Interviewer: A tryptophan sits among the aspartates and hydrophobic residues of this site on a COG4315 family predicted lipoprotein.

The target is: MKVSQTAVGQVLADQTGRTLYAFTKDKDKPAACDADCVAVWPVMAGKAAAGDGVTASLLGEAKESDSLTQVTYKGWPLYYYVGDSVPGDVNGTGIDTAWFPLSPDGSLLKTQP

The starting antibody Fv is: VH: EVKLVESGGDLVKPGGSLKLSCAASGFTLDDYDMSWVRQTPDKRLEWVATILDDGSETYYPDSVKGRFTISRDNAKNTLYLQIDSLKSEDTAIYFCARRFLFFGFDYWGQGTSVTVSS VL: DIVMTQSPATLSVTPGDRVSLSCRASQTNFYFLHWYQQKSHESPRLLIKFTSMRASGIPSRFSGSGSGSDFTLSINSVEPEDVGVYYCQNTKNFLITFGGGTKLEIK

Structure prediction before any mutation:
């Protein structure tokens, strides 16, 4: 996991530069993103190491099943967005007022239009 | 089994008011965004209101803004649409529809008919 | 506002034909396009969500594709029960717009 510079500021990304998102309804109820939702917002599976600018103490894991572990950051389960095509894309930002990139401090980047 | 049942459609004069209801069963209303979509006599579909699952935000097209008010009563599992200052172009079948995130309207009611005529 | 233009207005076909219904947005759509079927005296039914994902219970003969401003609903072998009106629907910035519909008829 690393920090990328984007049009909305510094965001968390995977090692290839794909932006990572949080889903605000995950705080209200578990499993808010079902299988069809996950097809659009794939989970960041496995474990992550903190690169430059990433706070290692904020990294965590959530077990979704015996065979699926999702990376978390400051308690937020992390997702990709299938509408992002190239490193640094942030096309998932603000969708349904529920999907946002994370800054390195774990806050959600709620960029105004 | 998910069901949406609209009621309250009627014949009204221009300038009048109606309150439409949508009774939901088979799911908890407060887990979903809800909308009203109308179908005019020429068979066109027109979205007229959305309310978020927690009721925090409502959205309307400019054509009805200020005249239509969407609301929800989650304890009664019921959605409402208050329609004021009715015009002849508001004549339509009004459907309530359930929205899961960005995936469109996965369940629709049977509709309730509103006719605005002198 | 985004205008959704569907073509053709009416499509007359023979059972077994492969057909394509067109939907064009007046702007590039960053949100999602959905397709609905409405049979006579029924409510609309969700067919395709997120451009290409079939809704639950929808037969595999229905498929969706497209990108940018141009989208297609395909039926690879039309059956008599497919008669009805097909609508596309777009969402952008919480604004929801429908196309004018394409009527599918059997010859």
């Amino acid at each position: 996991m690393k920090v990328s510079q984007t049009a909305v500021g510094q965001v968390l990304a995977d090692q290839t530069g794909r932006t990572l998102y949080a889903f605000t309804k995950d705080k209200d109820k578990p499993a808010a993103c079902d299988a069809d939702c996950v097809a659009v917002w794939p989970v960041m599976a496995g474990k992550a190491a903190a690169g430059d600018g990433v706070t290692a103490s904020l990294l965590g894991e959530a077990k979704e099943s015996d065979s699926l572990t999702q990376v978390t950051y400051k308690g937020w389960p992390l997702y990709y967005y299938v509408g992002d095509s190239v490193p640094g894309d942030v096309n998932g930002t603000g969708i349904d007022t529920a999907w946002f990139p994370l800054s390195p401090d774990g806050s959600l980047l709620k960029t105004q239009p | 089994e998910v069901k949406l049942v609209e009621s309250g459609g009627d014949l009204v004069k221009p300038g009048g008011s109606l309150k439409l209801s949508c009774a939901a069963s088979g799911f908890t209303l407060d887990d979903y965004d809800m909308s009203w979509v109308r179908q005019t006599p020429d068979k066109r579909l027109e979205w007229v209101a959305t309310i978020l699952d927690d009721g925090s935000e409502t959205y309307y097209p400019d054509s009805v803004k200020g005249r239509f008010t969407i609301s929800r009563d989650n304890a009664k599992n019921t959605l409402y649409l208050q329609i004021d200052s009715l015009k002849s172009e508001d004549t339509a079948i009004y459907f309530c529809a359930r929205r899961f995130l960005f995936f469109g309207f996965d369940y629709w009611g049977q509709g309730t008919s509103v006719t605005v005529s002198s | 506002d985004i205008v959704m233009t569907q073509s053709p207005a009416t499509l007359s076909v023979t059972p077994g034909d492969r057909v394509s219904l067109s939907c064009r947005a007046s702007q590039t759509n960053f949100y999602f396009l959905h397709w609905y079927q409405q049979k006579s005296h029924e409510s609309p039914r969700l067919l395709i969500k997120f451009t290409s994902m079939r809704a639950s219970g929808i037969p595999s003969r229905f498929s969706g594709s497209g990108s940018g401003s141009d989208f297609t609903l395909s039926i690879n072998s039309v059956e008599p029960e497919d008669v009805g009106v097909y609508y596309c629907q777009n969402t952008k910035n919480f604004l929801i717009t429908f196309g004018g519909g394409t009527k599918l008829e059997i010859k």

How are variants judged?

Designer: Structures and binding outcomes alike are computed, not measured. Each variant is compared with the parent sequence, the best design so far. Numbering is sequential along each chain. Binder residues are marked heavy or light; the rest are the target's.

Interviewer: Take heavy D33F + heavy F102P + light F30E. Heavy Phe102 contacts Val40, Trp41 and Asp96, while heavy Asp33 grazes Lys25 and light Phe30 grazes Tyr81. Does the binder become less sticky?

Designer: Yes, far less in the prediction. No reliable pose emerges, so the contacts cannot say why.

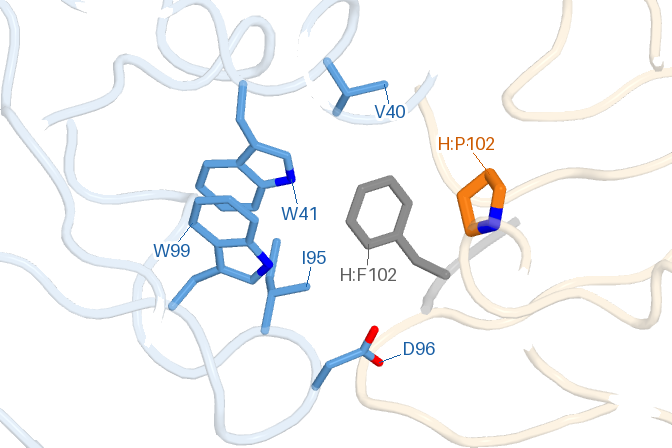
Heavy F102P, overlaid on the parent's pose, with the old side chain gray, the new orange, and target residues including Val40, Trp41 and Asp96 blue. Dashes in these pictures mark polar contacts in a single prediction; the text follows the consensus of the predictions, so the two can differ.

Interviewer: Is heavy F100E + heavy F102I + light N29I + light F94M a better binder? Besides heavy Phe102, it replaces heavy Phe100, which brushes Asp34, light Phe94, against Thr97, and the unengaged light Asn29.

Designer: No, it is predicted to be much poorer, with no dependable pose. Glutamate may repel Asp34, but that substitution isn't isolated.

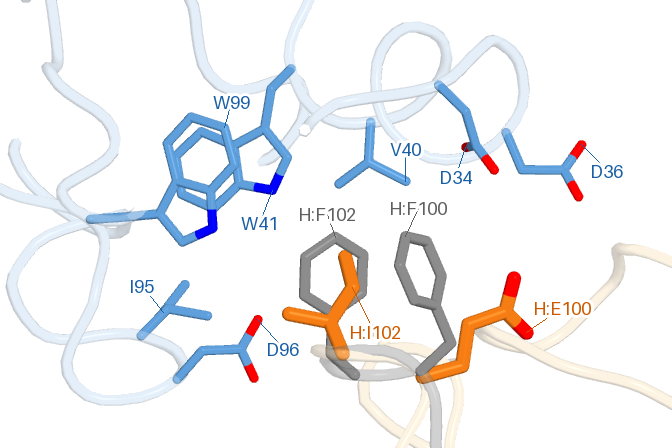
Heavy F102I + heavy F100E, with target Asp34, Val40 and Trp41.

Interviewer: Light Phe32 lies against Tyr81 and Ile95. Is complex formation favoured by heavy D33F + heavy F100K + light F32H, which also alters those glancing contacts with Lys25 and Asp34?

Designer: Favoured, as modelled, and this becomes the parent sequence. Heavy Phe33 meets Asp96, heavy Lys100 forms a salt bridge with Asp34, and light His32 hydrogen-bonds to Tyr81 while keeping Ile95. Better polar pairing probably contributes.

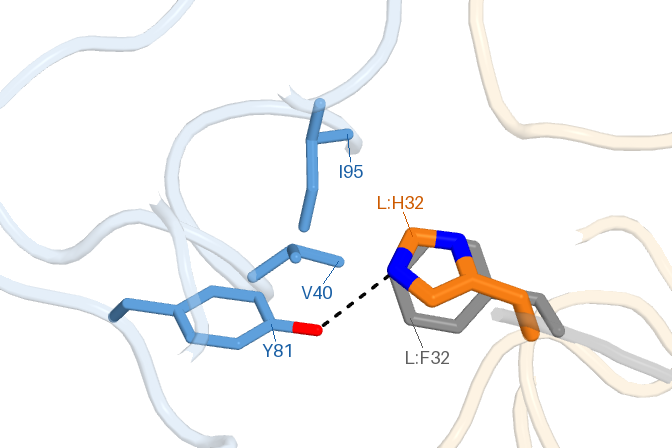
Light F32H, with target Tyr81 and Ile95.

Interviewer: Classify heavy L101M + heavy F103Y + light M53I: enhancing, neutral or detrimental? Heavy Leu101 touches Phe23, heavy Phe103 covers Asp36, Cys37 and Val40, and light Met53 meets Asp36.

Designer: Strongly detrimental to predicted affinity. Heavy Met101 keeps Phe23, and heavy Tyr103 hydrogen-bonds to Asp34 and the Cys37 backbone. But both it and heavy Phe102 lose Val40, and light Ile53 leaves Asp36. The new bonds apparently cannot repay the lost packing.

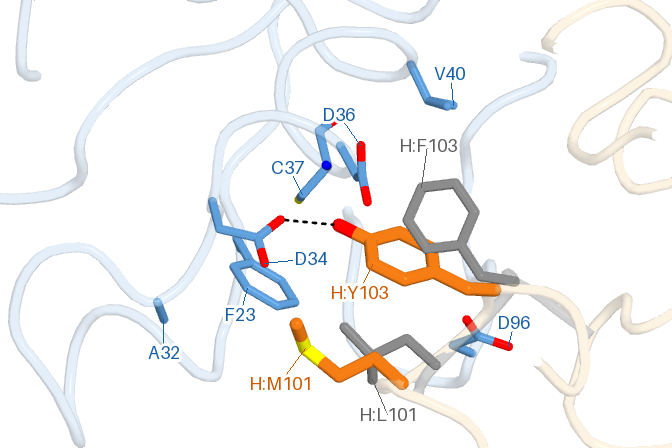
Heavy F103Y + heavy L101M, with target Phe23, Asp34, Cys37 and Val40.

Interviewer: Does heavy F33I + heavy F103L + light Y31F + light N93R reduce stickiness? In order, the old residues touch Asp96, the Asp36–Val40 helix, Gly83 and nothing steadily.

Designer: Yes, predicted binding weakens. Heavy Ile33 keeps Asp96, but heavy Leu103 holds only Asp36, and light Phe31 loses Gly83. Leucine may be too small to cover the helix.

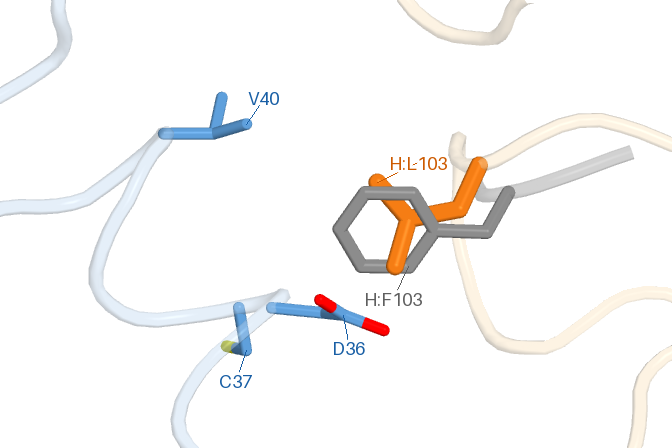
Heavy F103L, with target Asp36, Cys37 and Val40.

Interviewer: Does light N29I + light F30E + light F94M bind better than the parent sequence? Of these, only light Phe94 has steady contacts, with Asp96 and Thr97.

Designer: No, they are computed to be on par, so the parent stays. Light Glu30 hydrogen-bonds to Tyr81 and meets Gly83 and Asn91, while light Met94 only skims Asp96. Gains and losses may cancel.

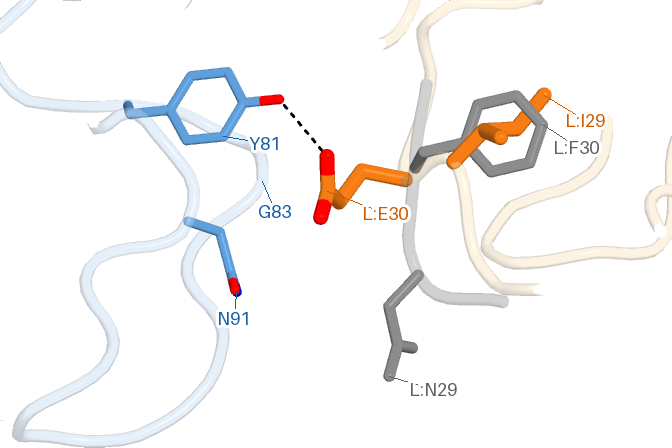
Light F30E + light N29I, with target Tyr81, Gly83 and Asn91.

Interviewer: Does light F30E alone, replacing that unengaged ring, favour or disfavour the complex?

Designer: It heavily disfavours the modelled complex. The glutamate touches Asn91 without bonding to Tyr81, and heavy Asp31 loses a salt bridge to Lys29. An unpartnered charge may be costly here.

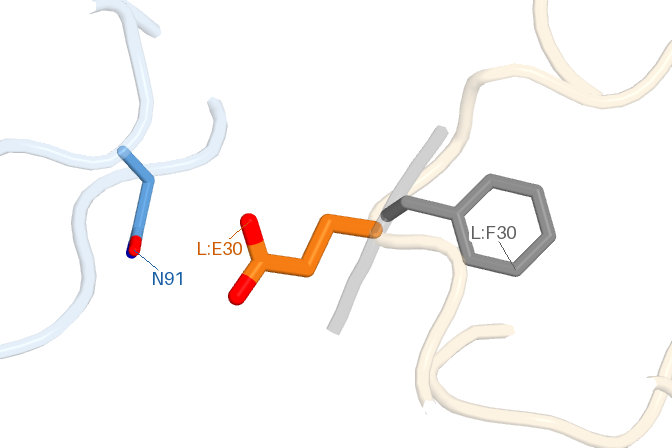
Light F30E, with target Asn91.

Interviewer: Light Arg54 has no lasting target contact. How would you classify light R54L?

Designer: Neutral for predicted affinity, and not kept. Leucine also stays clear of the target. The heavy Asp31 bridge disappears here too, so its loss is unlikely to explain the previous result.

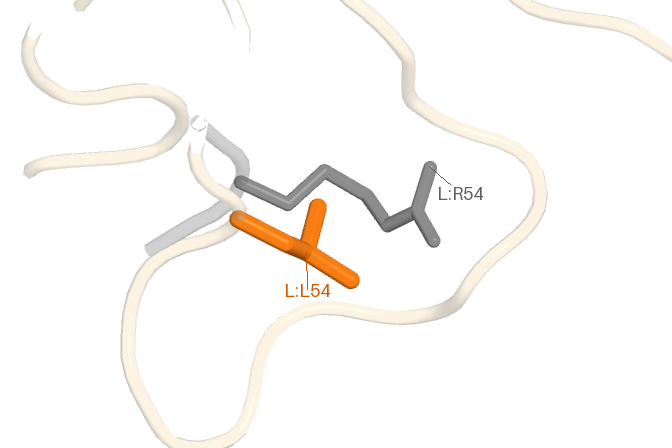
Light R54L, with no target residue close enough to draw.

Interviewer: Light Lys92 also lacks a steady partner. Is light K92Y less sticky?

Designer: No, it is predicted to be stickier and becomes the parent sequence. The tyrosine rests on Ile95 and hydrogen-bonds to the Asn91 backbone, while light Phe30 gains Gly83. Ring and hydroxyl both seem to suit this loop.

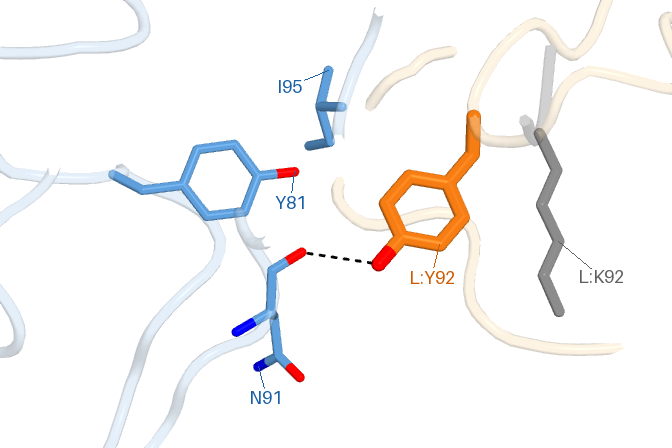
Light K92Y, with target Asn91 and Ile95.

Interviewer: Heavy F33D + heavy K100H + heavy L101F replaces partners of Asp96, Asp34 and Phe23, respectively. Is it a better binder?

Designer: No, poorer by prediction. Heavy Asp33 pairs with Lys25 and heavy Phe101 adds Cys37, but heavy His100 offers Asp34 only a hydrogen bond. Giving up that salt bridge may outweigh the gains.

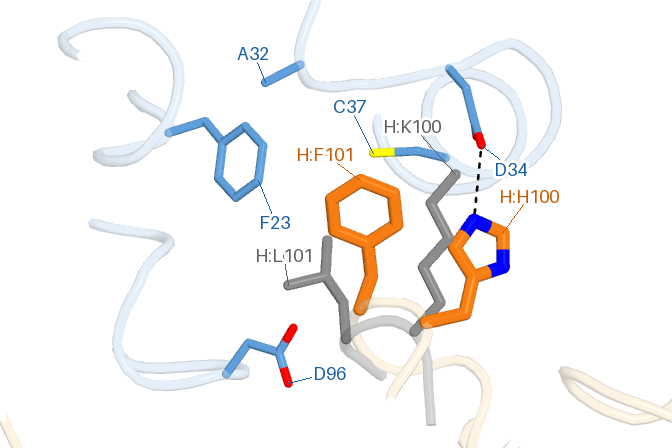
Heavy L101F + heavy K100H, with target Phe23, Asp34 and Cys37.

Interviewer: Is complex formation favoured by light Y92N, replacing the tyrosine on Asn91 and Ile95?

Designer: Disfavoured, as computed. Asparagine keeps neither contact, probably because it is too short.

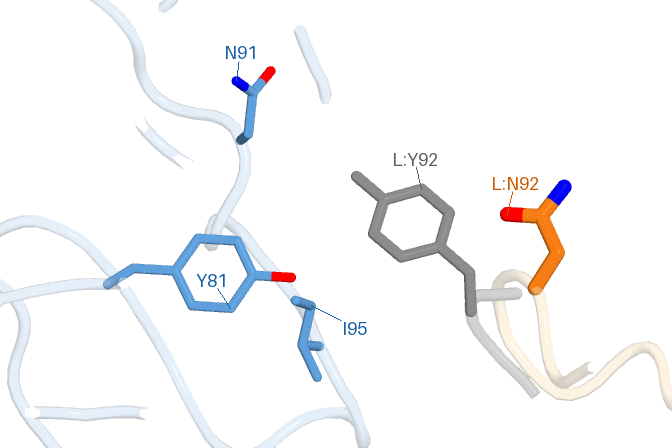
Light Y92N, with target Asn91 and Ile95.

Interviewer: Classify heavy Y59R + heavy F102Y + heavy F103W + light Y92F. Heavy Tyr59 grazes Thr97, both heavy phenylalanines touch Cys37 and Val40, and light Tyr92 holds Asn91 and Ile95.

Designer: Detrimental to expected affinity. Heavy Tyr102 gains Trp99 but loses Val40 and Ile95, heavy Trp103 loses Cys37, and light Phe92 lacks the hydrogen bond. The bulkier heavy-chain aromatics may fit less well.

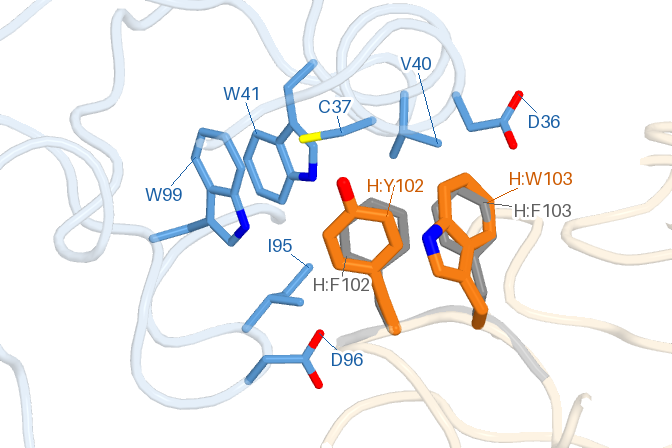
Heavy F102Y + heavy F103W, with target Cys37, Val40, Trp41 and Trp99.

Interviewer: Light Phe30 now rests against Gly83 and Asn91. Does light F30E make this parent less sticky?

Designer: Yes, far less, the prediction says. Glutamate retains only Asn91, again without a bond to Tyr81, so it plausibly trades packing for an unsatisfied charge.

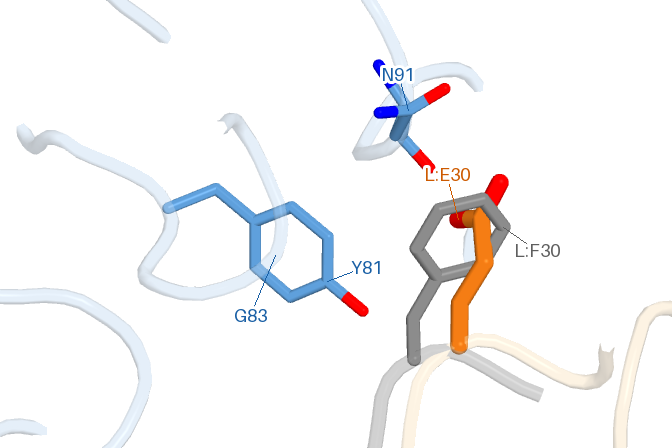
Light F30E, with target Tyr81, Gly83 and Asn91.

Interviewer: Heavy K100E + heavy F102I + light H32F changes the residues meeting Asp34, the Trp41 patch and Tyr81. Does it bind better?

Designer: No, predicted binding is much poorer, and no trustworthy pose appears. Repulsion from Asp34 is again a possible cause.

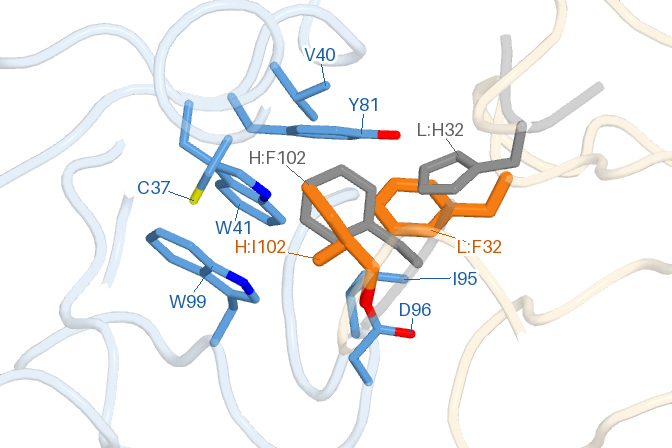
Heavy F102I + light H32F, with target Trp41, Tyr81 and Ile95.

Interviewer: Does heavy F33I + light Y31F + light Y92F favour the complex? Heavy Phe33 touches Asp96, light Tyr31 skims Val82, and light Tyr92 bonds to Asn91.

Designer: It disfavours the modelled complex. Heavy Ile33 loses contact, and light Phe92 keeps Ile95 without the bond. That suggests the hydroxyl matters, though its removal is never tested alone.

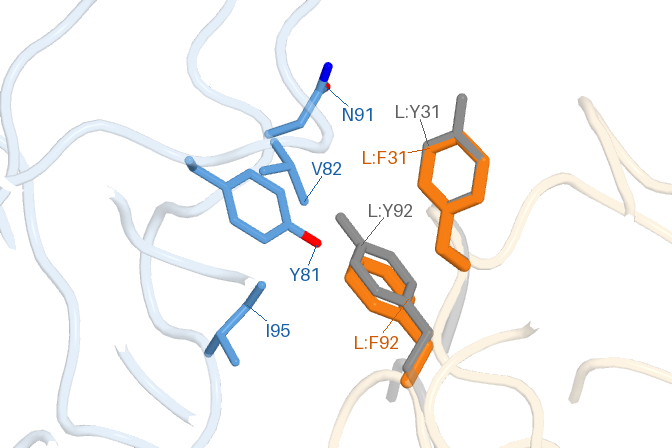
Light Y92F + light Y31F, with target Val82, Asn91 and Ile95.

Interviewer: Classify heavy F33D + heavy F102I + light F30E. These rings contact Asp96, the Trp41 patch, and Gly83 with Asn91, respectively.

Designer: Severely detrimental to computed affinity. Heavy Asp33 pairs with Lys25, but heavy Ile102 retains only Val40 and its backbone bond to Asp96. Light Glu30 makes only faint contacts and light Tyr92 disengages, so the damage seems spread across both chains.

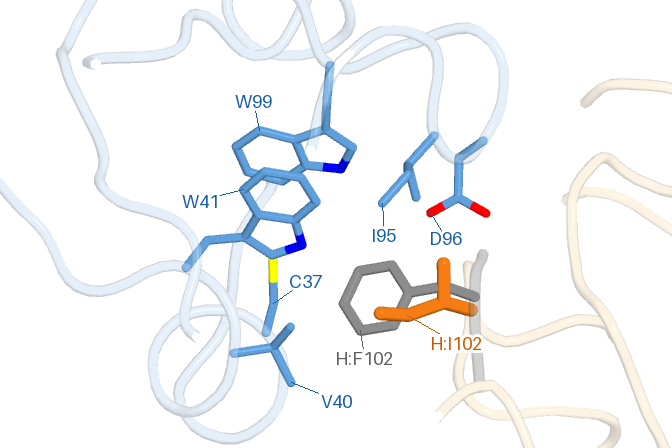
Heavy F102I, with target Val40, Trp41 and Asp96.

Interviewer: Consider heavy F102P + light Y31G + light T91N + light F94M. Heavy Phe102 touches Cys37, Val40, Trp41, Ile95 and Asp96. Light Tyr31 brushes Val82, light Thr91 has no steady partner, and light Phe94 meets Asp96. Is this variant less sticky?

Designer: No, it is predicted to be stickier and is carried forward. Heavy Pro102 keeps just Cys37 and Val40, while light Met94 spans Asp96 and Thr97. Light Gly31 and light Asn91 make no steady contact. Heavy Leu101 moves from Phe23 to Asp96, light His32 adds packing against Tyr81, and light Met53 reaches Ala39. The loops may settle differently, but contacts alone don't explain the gain. Proline also appears in a far poorer variant, so context probably matters.

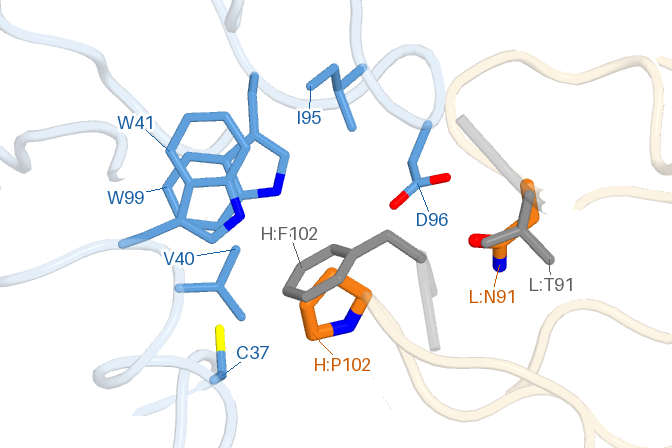
Heavy F102P + light T91N, with target Cys37, Val40, Trp41 and Asp96.

Interviewer: Which design is best overall?

Designer: That one, predicted to bind far better than the start, with a confidently modelled interface. It carries heavy D33F + F100K + F102P and light Y31G + F32H + T91N + K92Y + F94M.

Its sequence is: VH: EVKLVESGGDLVKPGGSLKLSCAASGFTLDDYFMSWVRQTPDKRLEWVATILDDGSETYYPDSVKGRFTISRDNAKNTLYLQIDSLKSEDTAIYFCARRKLPFGFDYWGQGTSVTVSS VL: DIVMTQSPATLSVTPGDRVSLSCRASQTNFGHLHWYQQKSHESPRLLIKFTSMRASGIPSRFSGSGSGSDFTLSINSVEPEDVGVYYCQNNYNMLITFGGGTKLEIK

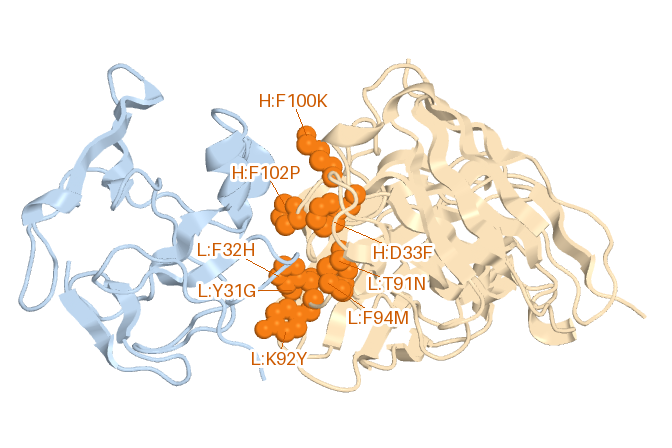
The final complex, target pale blue and binder pale orange, with side chains that differ from the start as orange spheres.

Interviewer: What does this target want from a binder?

Designer: The predictions favour complementary charges around hydrophobic packing. Heavy Arg99, heavy Lys100 and light Lys49 pair with Asp96, Asp34 and Asp36, while heavy Asp31 and heavy Asp53 meet Lys29 and Lys25.

They favour phenylalanine at heavy 103 over Cys37 and Val40, with light Phe50 also covering Val40. Beside Ile95, they favour rings that can hydrogen-bond: light His32 and, on the clearest evidence, light Tyr92. Heavy 102 takes phenylalanine or, with its accompanying substitutions, proline.

They argue against glutamate at light 30, which is tolerated only in one combination, and asparagine at light 92. Variants with glutamate at heavy 100, isoleucine at heavy 102 or a replacement for heavy Phe103 all fare worse too, though each carries other substitutions that may share the blame.